User: The target is an Impact N-terminal domain-containing protein from the Terrabacteria group.

Target sequence: MKLLNTYTLEVKKSKFICYYYEVNTVEEVKNIIESLKKEHKKARHIPYAYKIDQIIKKSDDKEPSGTSGMPILNIIEKNNLNHVLIAVVRYFGGIKLGAGGLIRAYGNAAKEGIKVN

Starting binder: SIDAAFDRVADRLVREKLPEYANPDSLLFRNAKATLAGVMIRLYRLMRAGDEAGADRHAEENRAWFEAFAPPPGPFTARGVYQGVLRQLEETQ

Predicted complex (target, then binder):
């Protein structure tokens, strides 16, 4: 596994920290997510998506259904990425974004996060 | 059917509020439409069944969707959210 990039987006004082990884196995994905939970103990949400050939998974991680995992997966699919994990750590800033705002924020964080160099 | 009607409502609302994602072949568009239709249909059914307490819980659990796409004209309650949902249904039909 290899960390390819990080990117931080701020929207209405909420912070979205994108971690873009190259991954080869589901076990690597599980280890990365567990490490992010340990590093970001106060974050309530670490939505993610990954694709390893035919294995495709997404998670909203307690965000409203369809507002985070799917926007992230959309970036993976739109850019024909493979053997990747995109995870976005969210710190709530006190201002609610709504479903549309969350979809945009997670999508934009992932979109910028995959821009390596 | 009522399900088909709410599918059309959700299609319109997602296209209006997220025009940058209004590609019908997109997984994101299809998922957002299906999610929004589902949350509106469930609220409708709970209110039609007289389950106002269930509708209140459902509305609160999905506040992010209702506030963004079908906001109540007044207080955020089961009845208010239902009025918002019915307004969107009427505007699409």
């Amino acid at each position: 596994m290899k960390l390819l990039n990080t990117y931080t987006l701020e929207v209405k004082k909420s912070k979205f920290i994108c971690y873009y990884y190259e991954v080869n196995t589901v076990e690597e994905v599980k280890n990365i997510i567990e490490s992010l939970k340990k590093e970001h103990k106060k974050a309530r949400h670490i939505p993610y998506a990954y694709k390893i050939d035919q294995i495709i998974k997404k998670s909203d991680d307690k965000e409203p259904s369809g507002t985070s995992g799917m926007p992230i997966l959309n970036i993976i699919e739109k850019n024909n990425l493979n053997h990747v994990l995109i995870a976005v750590v969210r710190y709530f800033g006190g201002i609610k974004l709504g479903a549309g705002g969350l979809i945009r924020a997670y999508g934009n964080a992932a979109k910028e996060g995959i821009k390596v160099n | 059917s009522i399900d088909a009607a709410f599918d059309r409502v959700a299609d319109r609302l997602v296209r209006e509020k997220l025009p940058e994602y209004a590609n019908p072949d997109s997984l994101l568009f299809r998922n957002a439409k299906a999610t929004l239709a589902g949350v509106m249909i469930r609220l409708y059914r709970l209110m039609r069944a007289g389950d106002e307490a269930g509708a209140d819980r459902h509305a609160e659990e999905n506040r992010a969707w209702f506030e963004a796409f079908a906001p109540p004209p007044g207080p955020f309650t089961a009845r208010g959210v239902y009025q918002g949902v019915l307004r969107q249904l009427e505007e699409t039909q």

Model: All structures and binding outcomes here come from prediction, and none from measurement.

User: The first step is A64N. In the binder's third helix, Ala64 rests against the target's Pro64, Gly98 and Ala99, with a backbone-to-backbone hydrogen bond to Ala99. What happens?

Model: The variant is predicted to bind much more weakly than the starting design, which remains the reference. Asn64 keeps the same contacts, so they do not explain the drop. Possibly a larger, polar side chain is uncomfortable where the backbones come so close.

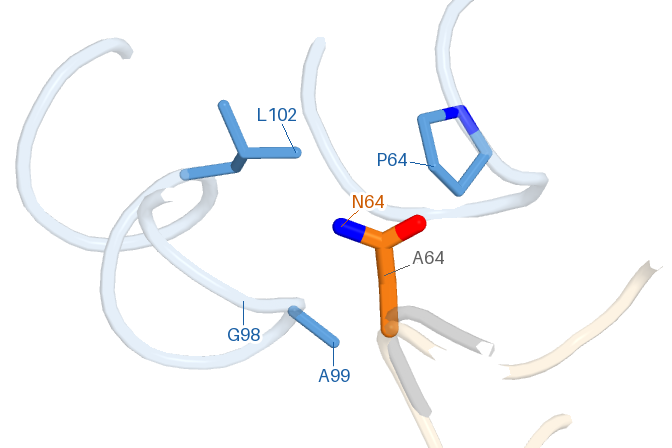
A64N beside the target's Pro64, Gly98, Ala99 and Leu102, with the old side chain gray, the new one orange and target residues blue. Throughout, dashed lines are the polar contacts of just the one model drawn; the text goes by what most predictions agree on, which may be fewer bonds.

User: What about N31W, in the second helix, where the binder's Asn31 touches the target's Met70?

Model: The modelled interaction gets weaker. Trp31 still meets Met70 and also reaches the target's Gly66, but its bulky ring may keep the surrounding surfaces from settling together.

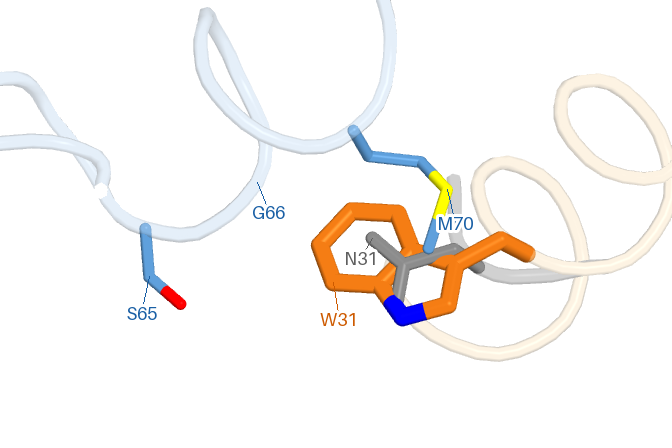
N31W with the target's Ser65, Gly66 and Met70.

User: The binder's Trp65, in the third helix, lies against the target's Thr67 and Ala99 and hydrogen-bonds to the backbone of its Ser65. How does W65R fare?

Model: The modelled interface deteriorates sharply, and the binder has no reliable placement. Arginine can donate hydrogen bonds, but probably cannot replace a broad, rigid ring that offers both a donor and a nonpolar face.

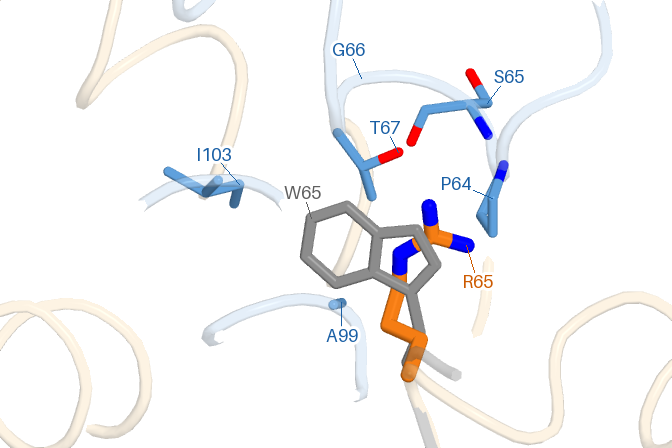
W65R overlaid on the reference pose, with the target's Pro64, Ser65, Gly66, Thr67, Ala99 and Ile103.

User: Next is L28Y. Leu28, in the binder's second helix, nestles among the target's Met70, Pro71, Asn74 and Ile103.

Model: This variant is predicted to bind far more weakly, and its position on the target is uncertain. The largely nonpolar patch seems to fit a compact, branched side chain better than a long ring ending in a hydroxyl.

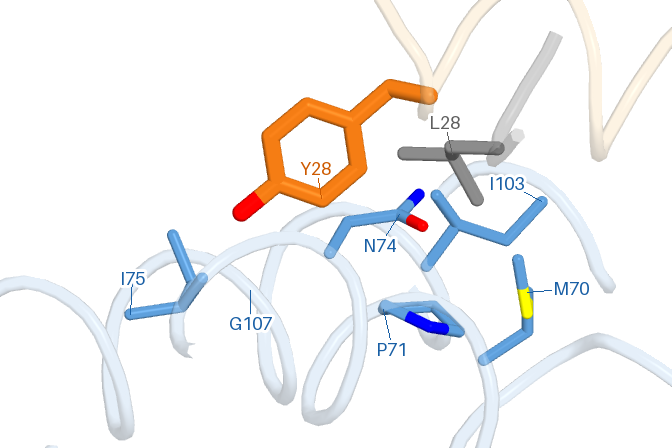
L28Y with the target's Met70, Pro71, Asn74, Ile75, Ile103 and Gly107.

User: And A64D, back at the binder alanine that sits against the target's Pro64, Gly98 and Ala99?

Model: The modelled interaction gets weaker, though less so than with asparagine. Asp64 retains those contacts and the backbone hydrogen bond. Again the contacts give no explanation, but the two variants together suggest a preference for something small and nonpolar.

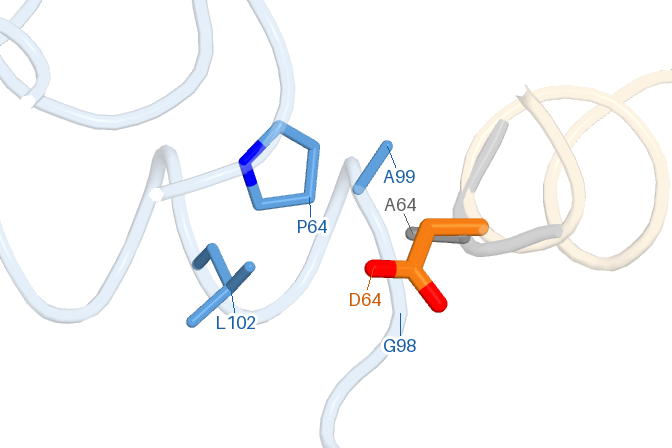
A64D with the target's Pro64, Gly98, Ala99 and Leu102.

User: Tyr21, in the loop after the binder's first helix, leans on the target's Ile103. What does Y21W do?

Model: The modelled interface deteriorates severely, with no dependable binding position. Both residues are aromatic, so the trouble may lie in shape: tryptophan's wider ring may not sit against Ile103 as tyrosine's does.

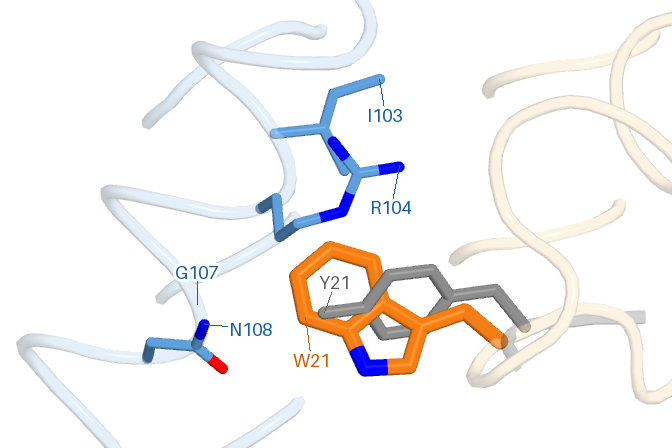
Y21W with the target's Ile103, Arg104, Gly107 and Asn108.

User: How about N31S, at the binder asparagine that touches the target's Met70?

Model: It is predicted to bind more tightly and becomes the reference. Ser31 keeps the Met70 contact, and the binder's Trp65 now also reaches the target's Ile103. Taken with the tryptophan variant, this suggests that a small residue at 31 lets its neighbors seat more closely.

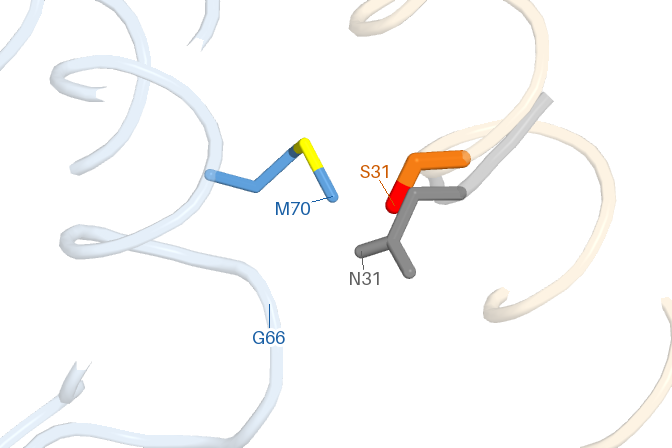
N31S with the target's Gly66 and Met70.

User: Now Y21M/T35Y. The binder's Tyr21 contacts the target's Ile103, while Thr35, in the second helix, only grazes the target's Ser65.

Model: Together they make the modelled interaction weaker. Met21 still meets Ile103, and Tyr35 presses against Ser65. The binder's Trp65 gains the target's Gly66, but its Phe69 loses a contact with the target's Gly100. The binder may have shifted slightly, and neither edit can be blamed alone.

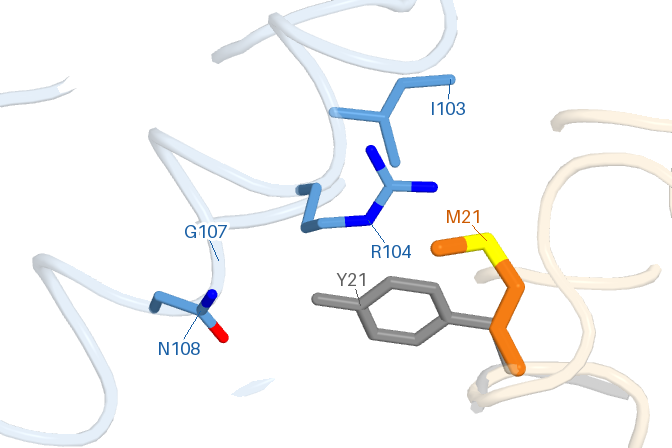
The Y21M edit with the target's Ile103, Arg104, Gly107 and Asn108.

User: Ala68, in the binder's third helix, makes only faint contact with the target's Ala99 and Gly100. What comes of A68D?

Model: The modelled interface improves, and A68D joins N31S in the reference. Asp68 lies against the target's Gly98 and hydrogen-bonds to the backbone of Ala99 and Gly100. These residues begin a target helix, where backbone NH groups lack their usual partners, so the carboxylate probably caps that helix end.

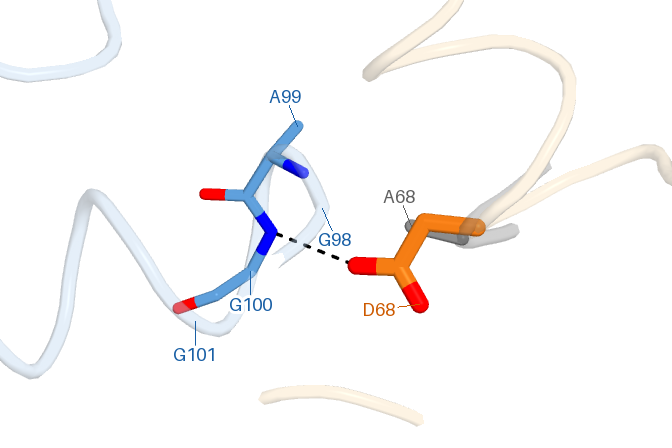
A68D with the target's Gly98, Ala99, Gly100 and Gly101.

User: What about V39P? Val39, in the binder's second helix, has no consistent contact with the target.

Model: The variant is predicted to bind much more weakly. Pro39 makes no consistent contact either, yet the binder's Leu27 loses its contact with the target's Met70, and the binder's Ala64 no longer rests against the target's Ala99. Proline interrupts helical hydrogen bonding, so it likely distorts the scaffold that positions these residues.

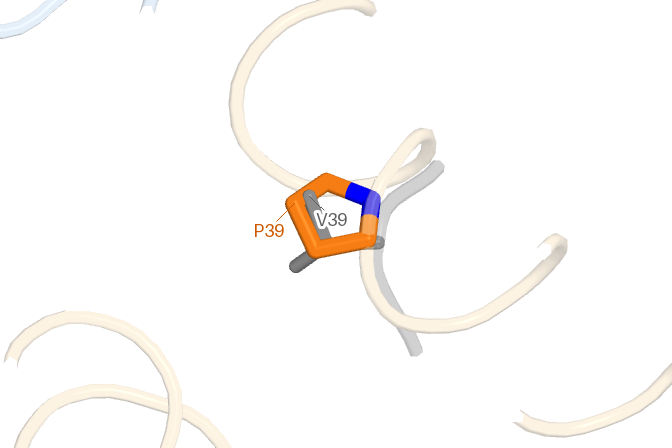
V39P, with no target residue near enough to show.

User: And F6L, in the binder's first helix, where Phe6 has no lasting target contact?

Model: The modelled interaction is essentially unchanged, and the reference keeps Phe6. Leu6 also stays clear of the target, and one hydrophobic residue presumably serves the fold about as well as the other.

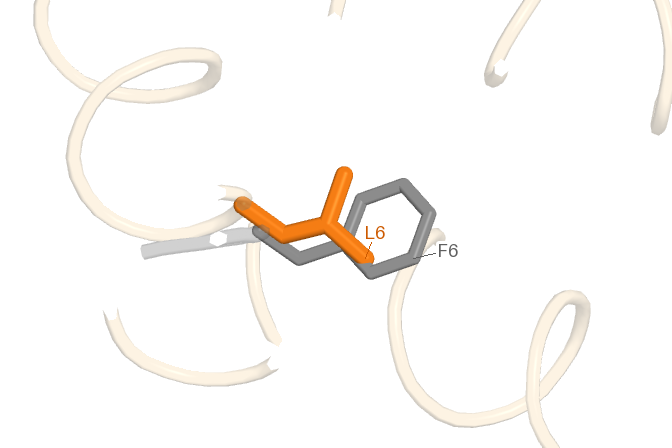
F6L, with no target residue in close range.

User: The next step is L27S/T35A, both in the binder's second helix. Leu27 sits against the target's Met70, and Thr35 brushes its Ser65.

Model: The modelled interface deteriorates. Ser27 only skims the target's Met70 and Glu77, Ala35 still brushes Ser65, and the binder's Trp65 loses the target's Ile103. Less nonpolar cover over Met70 is a plausible cause, although the edits are not tested separately.

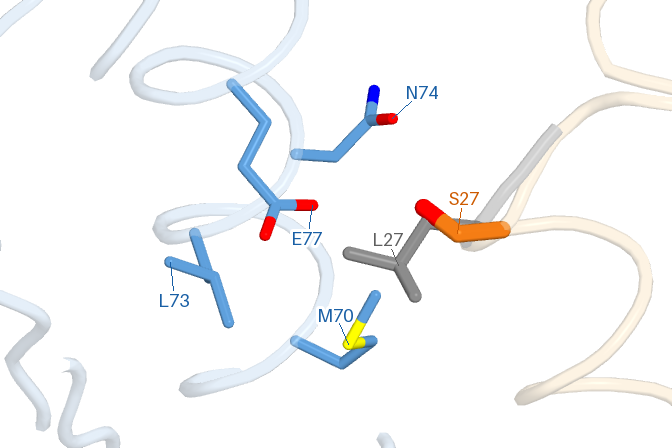
The L27S edit with the target's Met70, Leu73, Asn74 and Glu77.

User: What does A32I/F66L give? Ala32, in the binder's second helix, hardly reaches the target's Ile103, and Phe66, in the third, has no regular target contact.

Model: The pair is predicted to bind more tightly, and both edits enter the reference. Ile32 now fits against Ile103, while Leu66 remains off the interface. The binder's Leu28 gives up Ile103, and its Ala64 gives up the target's Gly98. The new contact between isoleucines may be what helps, but Leu66 could also adjust the binder's internal packing, so the credit cannot be divided.

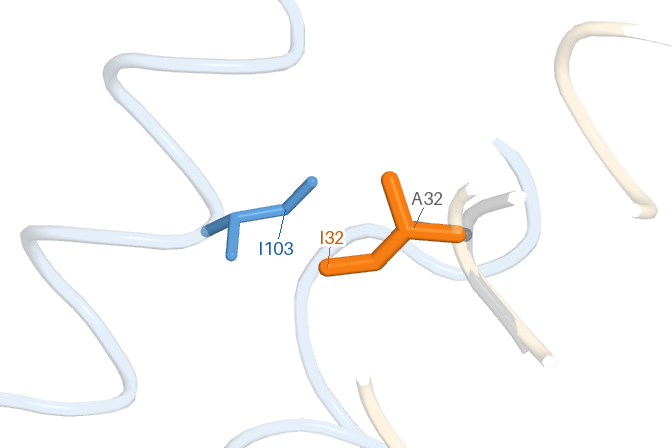
The A32I edit with the target's Ile103.

User: Then A70G, in the loop after the binder's third helix, where Ala70 makes no stable contact with the target?

Model: The modelled interface stays about the same, so the reference stands. Gly70 has no stable contact either, though the binder's Phe69 picks up the target's Ala99. The alanine methyl group seems to matter little here.

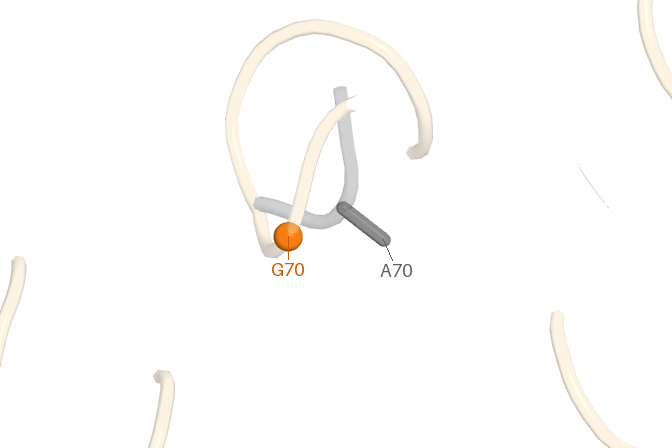
A70G, with no target residue close enough to draw.

User: Consider K17Y/L18Q. Lys17, ending the binder's first helix, hydrogen-bonds through its backbone to the target's Arg104. Leu18, in the following loop, covers the target's Gly100 and Ile103.

Model: The modelled interaction gets far weaker. Tyr17 has no consistent target contact, and Gln18 trades the leucine's packing for a hydrogen bond to Arg104. The binder's Phe69 loses Gly100, while its Ala64 regains the target's Gly98. The new bond probably cannot repay the lost contacts, though each edit's share is unknown.

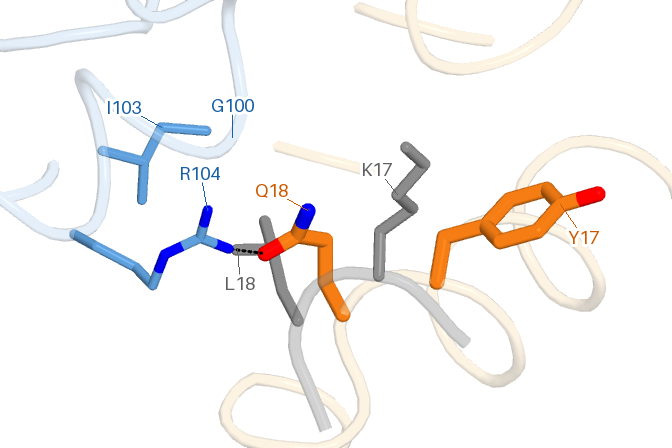
K17Y/L18Q with the target's Gly100, Ile103 and Arg104.

User: How does F69L do? Phe69, in the binder's third helix, lies over the target's Gly100.

Model: It is predicted to bind about as tightly as the reference, which keeps Phe69. Leu69 has no consistent target contact. The binder's Ala64 shifts its packing from the target's Ala99 to Gly98, its Trp65 gains the target's Gly66, and its Leu18 loses the target's Ile103. These changes may balance out, and the ring appears dispensable.

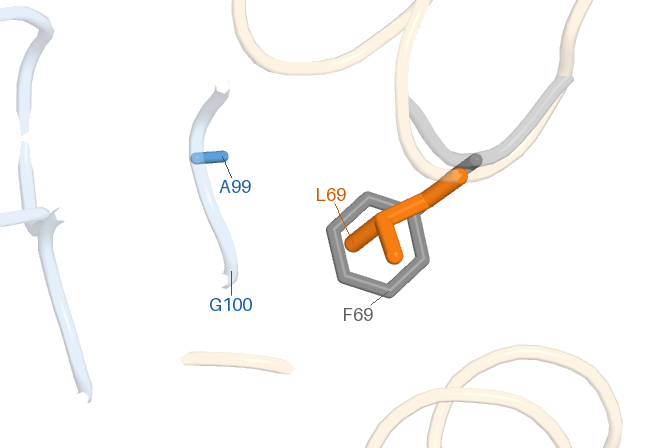
F69L with the target's Ala99 and Gly100.

User: What about L28D? The binder's Leu28 currently touches the target's Met70, Pro71 and Asn74.

Model: The variant is predicted to bind more weakly. Asp28 hydrogen-bonds to Asn74 but gives up the packing, and the binder's Leu18 loses the target's Ile103. Along with the tyrosine variant, this points to a site that needs both nonpolar character and the right size.

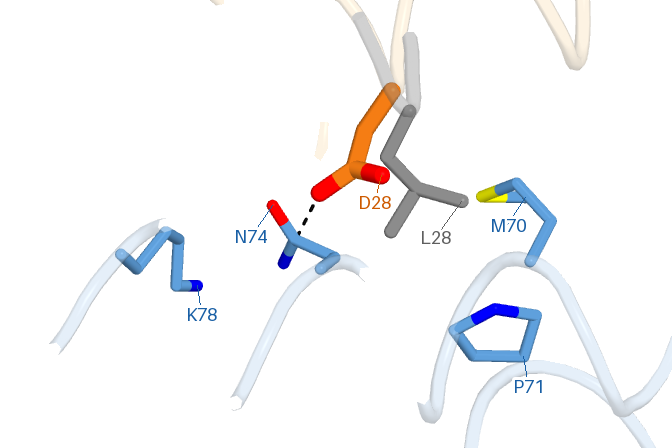
L28D with the target's Met70, Pro71, Asn74 and Lys78.

User: And W65E? The binder's Trp65 hydrogen-bonds to the backbone of the target's Ser65 and lies against its Thr67, Ala99 and Ile103.

Model: The modelled interface deteriorates drastically, leaving no trustworthy placement. Glutamate offers neither the ring surface nor its hydrogen-bond donor. Since arginine fares similarly, losing tryptophan probably matters more than the sign of the charge.

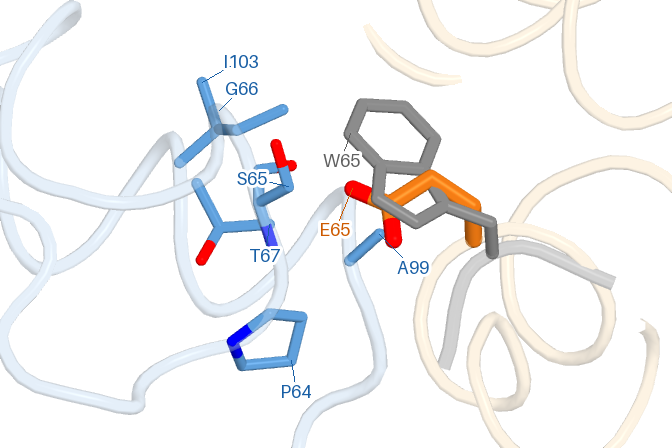
W65E superimposed on the reference pose, with the target's Pro64, Ser65, Gly66, Thr67, Ala99 and Ile103.

User: Which design comes out best, and what does this target want from a binder?

Model: The best carries N31S/A32I/F66L/A68D. It is predicted to bind much more tightly than the starting design, with a confidently modelled interface.

Its sequence is: SIDAAFDRVADRLVREKLPEYANPDSLLFRSIKATLAGVMIRLYRLMRAGDEAGADRHAEENRAWLEDFAPPPGPFTARGVYQGVLRQLEETQ

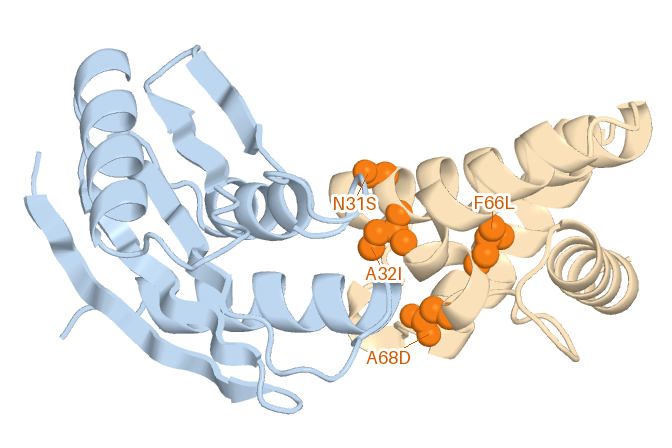
The final complex, with the target pale blue, the binder pale orange and side chains that differ from the start as orange spheres.

The predictions favor close-fitting nonpolar contacts, supported by hydrogen bonds to the target's backbone. On the binder's third helix, they favor tryptophan at 65 against the target's Thr67, Ala99 and Ile103, small alanine at 64 where the backbones meet, and aspartate at 68 to cap the target helix at Ala99 and Gly100.

On the second helix, they favor leucine at 28 against the target's Met70, Pro71 and Asn74, and a small residue such as serine at 31. The target's Ile103 draws hydrophobic cover from the binder's Leu18, Tyr21 and Ile32, while its Arg104 pairs with the binder's Lys17 backbone and forms a salt bridge with the binder's Glu20. Support for binder residues 17, 18, 27, 32 and 66 comes only from paired edits, and Glu20 is untested. Positions 6, 69 and 70 tolerate the modest swaps tried.

The predictions argue against larger rings at binder positions 21, 28 and 31, asparagine or aspartate at 64, charged replacements for Trp65, trading nonpolar packing for a lone hydrogen bond, and proline within the second helix, even away from the target.